# Antibody Fv design against RfaH from Vibrio scophthalmi

This site on the transcriptional activator RfaH sets basic side chains beside exposed aromatic ones, mostly on strands and loops. A binder must therefore cover nonpolar surface while compensating the charged groups that it shields from water. All structures here are computed, and each outcome is a forecast of how binding changes, with no measurement behind it.

Target sequence: MDEIYSASSDCKRWFLVRCKSKQEQRASLNFSNQMITSYYPTIGVLKTSRGKTTLKQEALFPGYLFVHLDISSNYASKVNNTFGVYGFVNFAGKPQMVIA

Starting Fv: VH: QVQLQQSDAELVKPGASVKISCKASGYTFIRYEMHWVKQKPEQGLEWIGYIPPYFGLIKYNEKFKGKATLTADKSSSTAYMQLNSLTSEDSAVYFCKMQYPDYWGQGTTLTVSS VL: DIVMTQSQKFMSTSLGNRVSVTCKASQNIYSDLAWFQQKPGQSPKTLIYSASTRHSGVPDRFTGSGSGTDFTLTINNVQSEDLAEYFCQQEYQPNGTFGGGTKLEIK

The two are predicted to dock like this:
Amino acid sequence: MDEIYSASSDCKRWFLVRCKSKQEQRASLNFSNQMITSYYPTIGVLKTSRGKTTLKQEALFPGYLFVHLDISSNYASKVNNTFGVYGFVNFAGKPQMVIA
Amino acid sequence: QVQLQQSDAELVKPGASVKISCKASGYTFIRYEMHWVKQKPEQGLEWIGYIPPYFGLIKYNEKFKGKATLTADKSSSTAYMQLNSLTSEDSAVYFCKMQYPDYWGQGTTLTVSS
Amino acid sequence: DIVMTQSQKFMSTSLGNRVSVTCKASQNIYSDLAWFQQKPGQSPKTLIYSASTRHSGVPDRFTGSGSGTDFTLTINNVQSEDLAEYFCQQEYQPNGTFGGGTKLEIK
Repeated sequence: MDEIYSASSDCKRWFLVRCKSKQEQRASLNFSNQMITSYYPTIGVLKTSRGKTTLKQEALFPGYLFVHLDISSNYASKVNNTFGVYGFVNFAGKPQMVIA
Repeated sequence: QVQLQQSDAELVKPGASVKISCKASGYTFIRYEMHWVKQKPEQGLEWIGYIPPYFGLIKYNEKFKGKATLTADKSSSTAYMQLNSLTSEDSAVYFCKMQYPDYWGQGTTLTVSS
Repeated sequence: DIVMTQSQKFMSTSLGNRVSVTCKASQNIYSDLAWFQQKPGQSPKTLIYSASTRHSGVPDRFTGSGSGTDFTLTINNVQSEDLAEYFCQQEYQPNGTFGGGTKLEIK
């Protein structure tokens, strides 16, 4: 019967994805179009130029995004085929799960 | 200012191994990929592989598996490339490169000569 | 592997001229192409990524264009410091193959 709806919606986890150089925005847009939530973490960096210091936001890991999905779903294979994306960051041959 | 300082030129005999270093400064080493590129005068540039940020597996161009070994010492912000079983085909200039934003090391010339 | 071909190995021009360096991919790489400049005795420097986006600090006279299999780096108002070799690299696959290079000489 239709037991799948509850289980699949509760099984989403965060995974790390490597993007093509400078294509994180393209990848994020393409994930959004596929109804895949993505996250691009930033860190504040103090920058001083000619005596003026400002707080500037930079990517924590440039070239990388986090995606929130159920890895057992068919959406996982779609990540690897998304424009702007090289694929999942694997550990020991499997997608590396992270906690946001 | 980002700086990548590579080790000095090497002259070695066939069959030996060499370890080239790339010391990084001016940025947080573990936040960025470190790439290695081979340049021969008549054959141009070839990508060797990269050391990922803090997480993930080192990736190699298939052509360099078994030839090159990439390592890093996070405490000294230094990347290394070891080249094994050297032949004259390994004579080249080798570059390390921080990826995104791109910064290149000055290059290390390797000459394999009998 | 994706083969990147720069059919012009050598080009010669004069100061102030416009030159175009071409690069052809063996398959569709969309816009996943970078351009590099290497001056004599120096390391490479990234000029263009994603076919047309200039890297920070690159003068406006360097422009990239093209998509699919055919790409062009155009240098307007050539300056003496533009004496260099220019390489393309595909960014479509992780193994990032390079073109053979084009040497620009300035008379």

HC and LC denote the binder's heavy and light chains. Residues are numbered sequentially along each chain, without a standard antibody scheme. Each trial is compared with the working design, the best one so far, which is initially the starting Fv.

Trial 1. LC P94E, in CDR-L3, is expected to help. The proline packs against target Y86; the glutamate keeps that contact and adds a salt bridge to target R18, which already pairs with HC E33. A second carboxylate beside this arginine is the likely source of the gain. The mutation enters the working design.

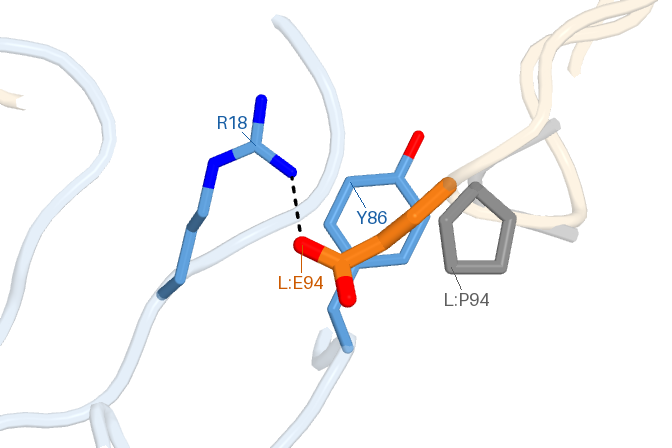
LC P94E with target R18 and Y86; in the close-ups, the old side chain is gray, the new one orange and target residues blue. Dashes in these pictures mark polar contacts in a single prediction; only those that persist from model to model count as bonds in the text.

Trial 2. With HC Y50R + HC Y100W + LC E91L, predicted affinity falls. HC Y50, in CDR-H2, packs against target R18 and hydrogen bonds to it. Arginine still packs there and forms a hydrogen bond to target Y64, but brings two positive charges together. In CDR-H3, HC Y100 contacts target K22, E24, P62 and G63, whereas tryptophan retains only K22. LC L91 preserves the backbone hydrogen bond to target Y86. Replacing a hydrogen-bond partner of R18 with a like charge is a plausible cost, although no mutation is isolated. All three are dropped.

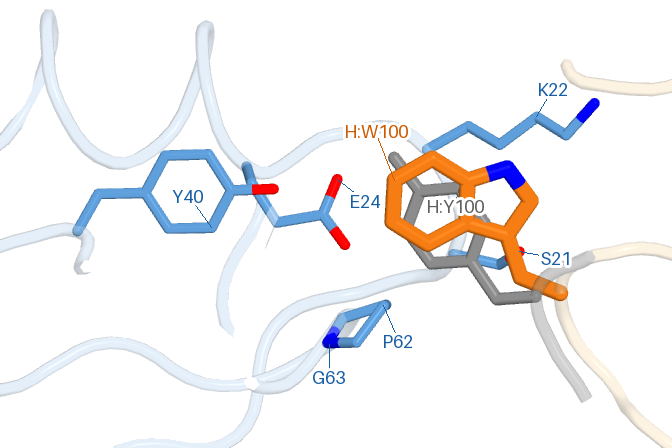
HC Y100W with target S21, K22, E24, Y40, P62 and G63.

Trial 3. HC E33D + HC Y50H + LC D32S is expected to be a much weaker binder. In CDR-H1, the shorter HC D33 keeps the salt bridge to target R18 and the contacts with target Y64. HC H50, however, only grazes R18, losing the tyrosine's packing and hydrogen bond. In CDR-L1, serine at LC 32 gives up a salt bridge to target K20 and a hydrogen bond to target Q23. HC Y100 also loses touch with target E24. The missing polar partners may together explain the decline, and the set is discarded.

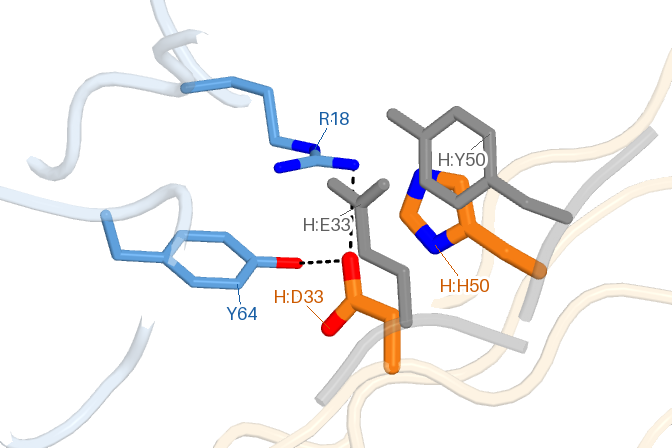
HC E33D + HC Y50H with target R18 and Y64.

Trial 4. HC Q99R leaves predicted affinity about the same. This CDR-H3 glutamine has no persistent contact with the target. Arginine reaches far enough to hydrogen bond to target S21 and the backbone of target C19, but its charge lies near target R18. The new bonds and the repulsion may roughly cancel. The working design keeps glutamine.

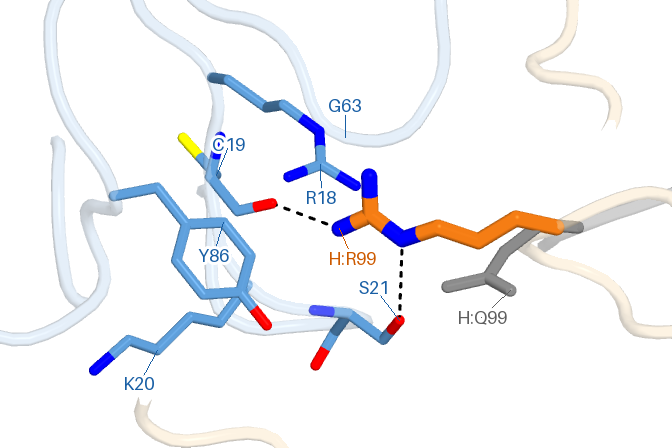
HC Q99R with target R18, C19, K20, S21, G63 and Y86.

Trial 5. The predicted effect of LC Y30N is negligible. The CDR-L1 tyrosine rests against target F83, a loop residue that the smaller, polar asparagine hardly reaches. This aromatic contact therefore appears to contribute little. The mutation is not adopted.

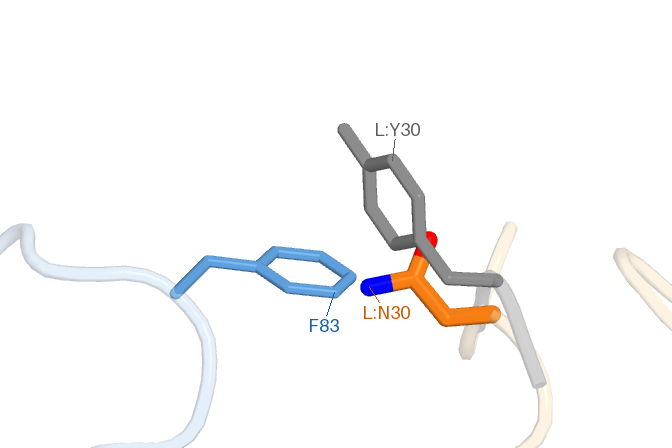
LC Y30N with target F83.

Trial 6. LC E94Y makes the modelled interaction much weaker. The glutamate pairs with target R18 and packs against target Y86, while the tyrosine variant cannot be placed reliably on the target. Tyrosine cannot form a salt bridge, but neither can the original proline, so the ring's bulk may add to the penalty. Glutamate stays.

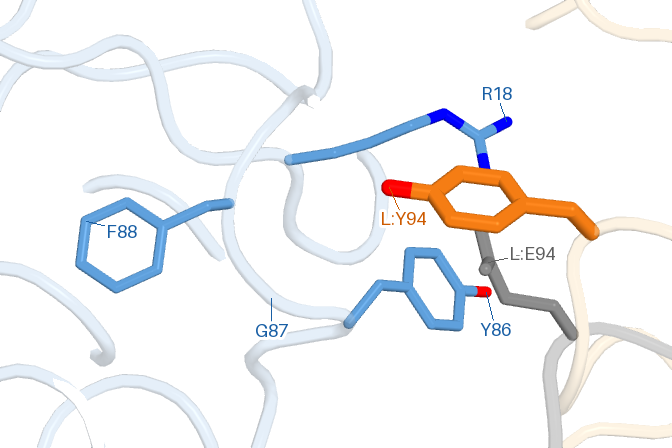
LC E94Y with target R18, Y86, G87 and F88.

Trial 7. For HC R31Y + HC Y100D + LC E94P, the predicted effect is strongly negative. In the working design, HC R31 of CDR-H1 forms a salt bridge to target E58, hydrogen bonds to the backbone of target A59 and L60, and packs against target F61. Tyrosine keeps only the packing. HC D100 gains a salt bridge to target K22 and a hydrogen bond to target S21, but sits near the like charge of target E24. Proline at LC 94 removes the R18 salt bridge, reversing trial 1. The lost polar contacts probably outweigh the new ones, and none of these mutations is kept.

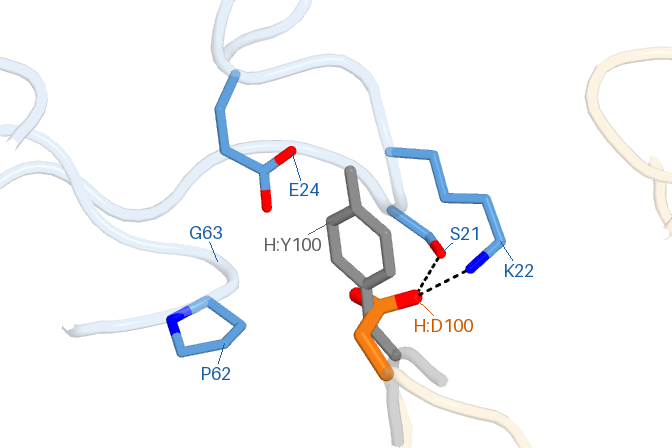
HC Y100D with target S21, K22, E24, P62 and G63.

Trial 8. HC R31K + LC Y30N + LC Y92N is expected to hurt. Lysine retains the bonds to target E58 and A59, but loses the hydrogen bond to target L60 and packs against L60 and P62 instead of F61. In CDR-L3, LC N92 lacks the backbone hydrogen bond that the tyrosine makes to target K20. LC N30 again has little contact with target F83. Because that mutation is neutral alone, the other two are the likelier causes, though they cannot be separated. The working design is unchanged.

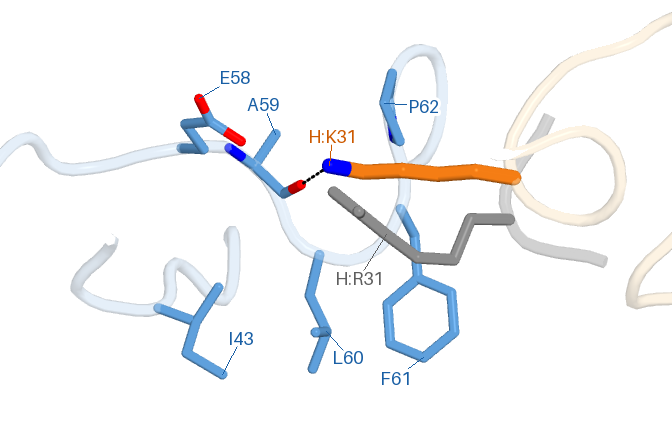
HC R31K with target I43, E58, A59, L60, F61 and P62.

Trial 9. After HC Y100F, the modelled interaction is about as strong as before. Without the hydroxyl, the hydrogen bond to target E24 disappears, and packing against target E24, P62 and G63 goes too, leaving only K22. These tyrosine contacts seem to be worth little, which also makes their loss a poor explanation for trial 2. Tyrosine is retained.

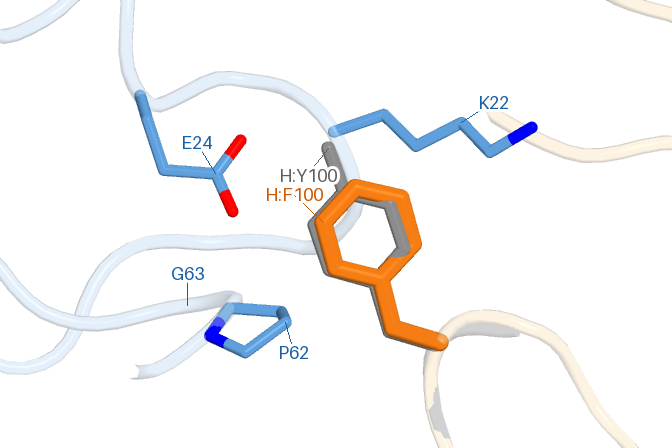
HC Y100F with target K22, E24, P62 and G63.

Trial 10. Predicted affinity falls sharply with HC R31V + HC E33Q + HC Y100Q. No dependable binding geometry emerges, so the new contacts are unknown. Chemically, valine cannot reproduce the polar bonds of HC R31, and glutamine at HC 33 has no charge to pair with target R18. HC Q100 also removes the ring beside target K22. The first two losses are plausible causes, but remain untested individually. The variant is set aside.

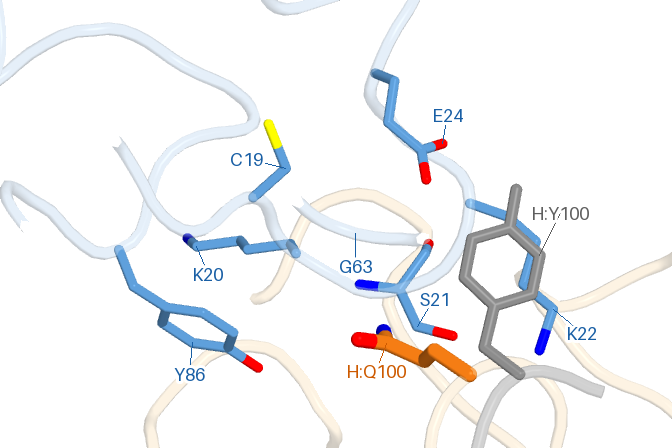
HC Y100Q with target C19, K20, S21, K22, E24, G63 and Y86, with the variant superimposed on the earlier design's pose.

Trial 11. LC E94W is expected to hurt severely. Like tyrosine, tryptophan removes the carboxylate facing target R18 and leaves the complex without a reliable model. The two results suggest that the space beside target R18 and Y86 suits a large ring poorly. The working design keeps LC E94.

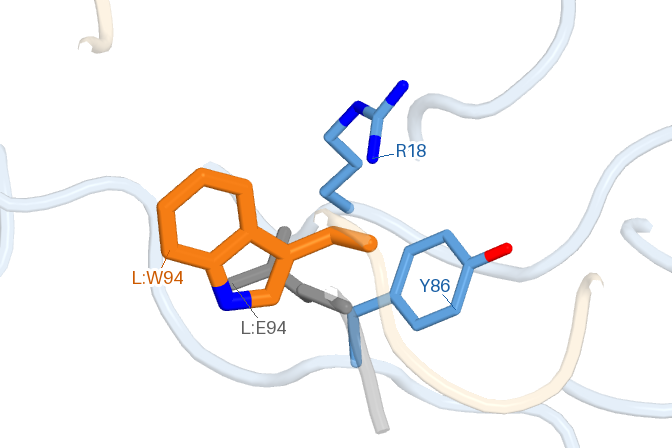
LC E94W with target R18 and Y86.

Trial 12. With HC P52M, predicted affinity rises. The CDR-H2 proline only brushes target Y64, whereas the longer, flexible methionine packs against its ring. Neighboring contacts shift as well: HC F55 gains target F66, HC L57 gains target Y64 and V89, and HC P53 loses Y64. Fuller coverage of this hydrophobic patch is a reasonable explanation, although some of the same shifts occur in variants that fare worse. The mutation is carried forward.

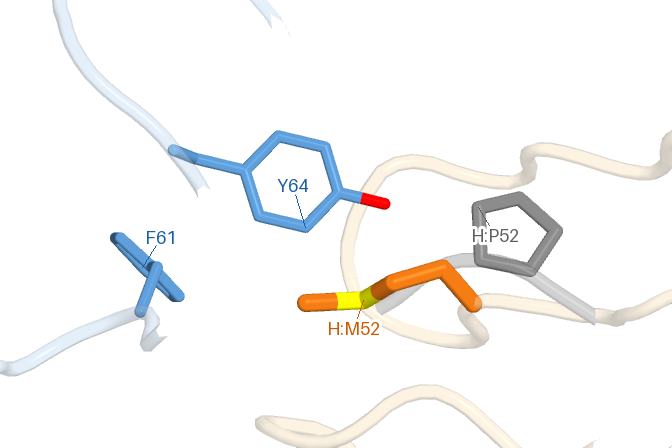
HC P52M with target F61 and Y64.

Trial 13. LC E91D is expected to make little difference. Both glutamate and aspartate at this CDR-L3 position hydrogen bond to target Y86 through their backbone, so shortening the side chain plausibly costs nothing. Glutamate remains in the working design.

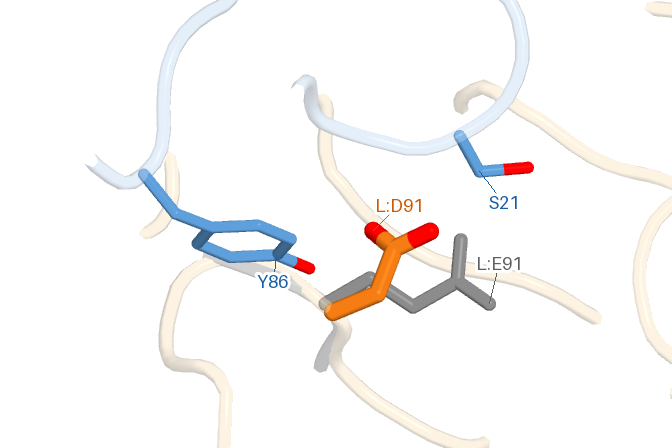
LC E91D with target S21 and Y86.

Trial 14. The predicted effect of LC Y49I is close to neutral. Tyrosine and isoleucine at this framework position both pack against target K22. The lysine's hydrocarbon stem apparently accepts either an aromatic or an aliphatic neighbor. The mutation is not taken up.

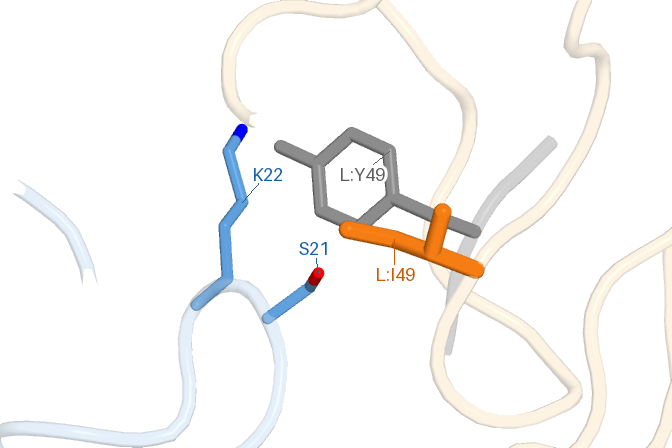
LC Y49I with target S21 and K22.

Trial 15. HC Q99R + HC Y100G + HC P101D is expected to be a stronger binder. Where glutamine only skims target S21, HC R99 hydrogen bonds to the backbone of target C19, again near the like charge of target R18. HC G100 exchanges all the tyrosine's contacts for a backbone hydrogen bond to target K22. HC D101 makes only slight contact with K22, where proline has no lasting contact. Since HC Q99R is neutral alone in trial 4, the gain may come from a more flexible CDR-H3 settling differently, but the contacts do not establish this. All three mutations are kept.

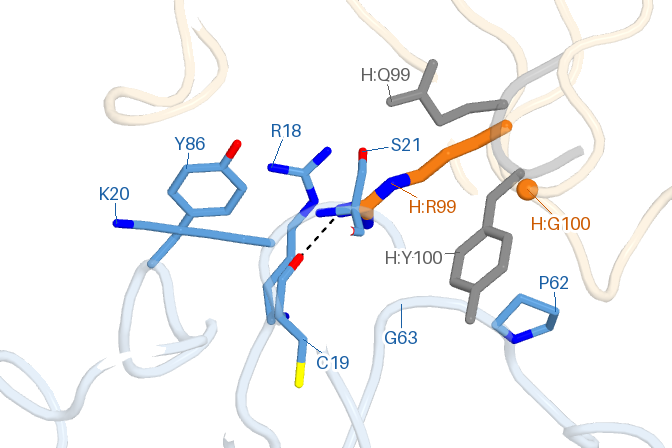
HC Y100G + HC Q99R with target R18, C19, K20, S21, P62, G63 and Y86.

The best design overall carries LC P94E + HC P52M + HC Q99R + HC Y100G + HC P101D. Its interface is modelled with confidence, and it is predicted to bind much more strongly than the starting Fv.

Final Fv: VH: QVQLQQSDAELVKPGASVKISCKASGYTFIRYEMHWVKQKPEQGLEWIGYIMPYFGLIKYNEKFKGKATLTADKSSSTAYMQLNSLTSEDSAVYFCKMRGDDYWGQGTTLTVSS VL: DIVMTQSQKFMSTSLGNRVSVTCKASQNIYSDLAWFQQKPGQSPKTLIYSASTRHSGVPDRFTGSGSGTDFTLTINNVQSEDLAEYFCQQEYQENGTFGGGTKLEIK

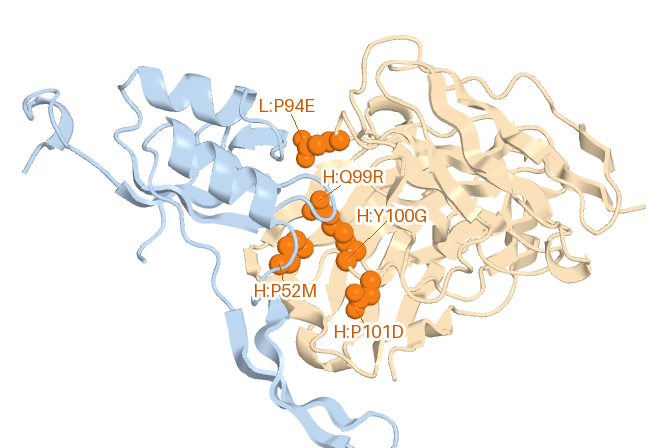
The whole final complex, with the target pale blue, the binder pale orange and side chains that differ from the start as orange spheres.

For this target, the predictions favor acidic and hydrogen-bonding partners for the basic residues, alongside hydrophobic cover for the aromatic patch. Target R18 is best served by glutamates at HC 33 and LC 94 and tyrosine at HC 50, and target K20 by aspartate at LC 32 and the backbone of LC Y92. Arginine at HC 31 secures the backbone of target A59 and L60. Among these positions, only LC 94 is tested in isolation. The patch around target F61, Y64, F66 and V89 suits methionine at HC 52, supported by HC F55 and L57. In CDR-H3, the favored arrangement is HC R99, G100 and D101 together. LC 30, 49 and 91 tolerate the single substitutions tried. The predictions argue against large aromatic residues at LC 94, and against combinations that strip polar partners from target R18, K20 or the A59–L60 backbone.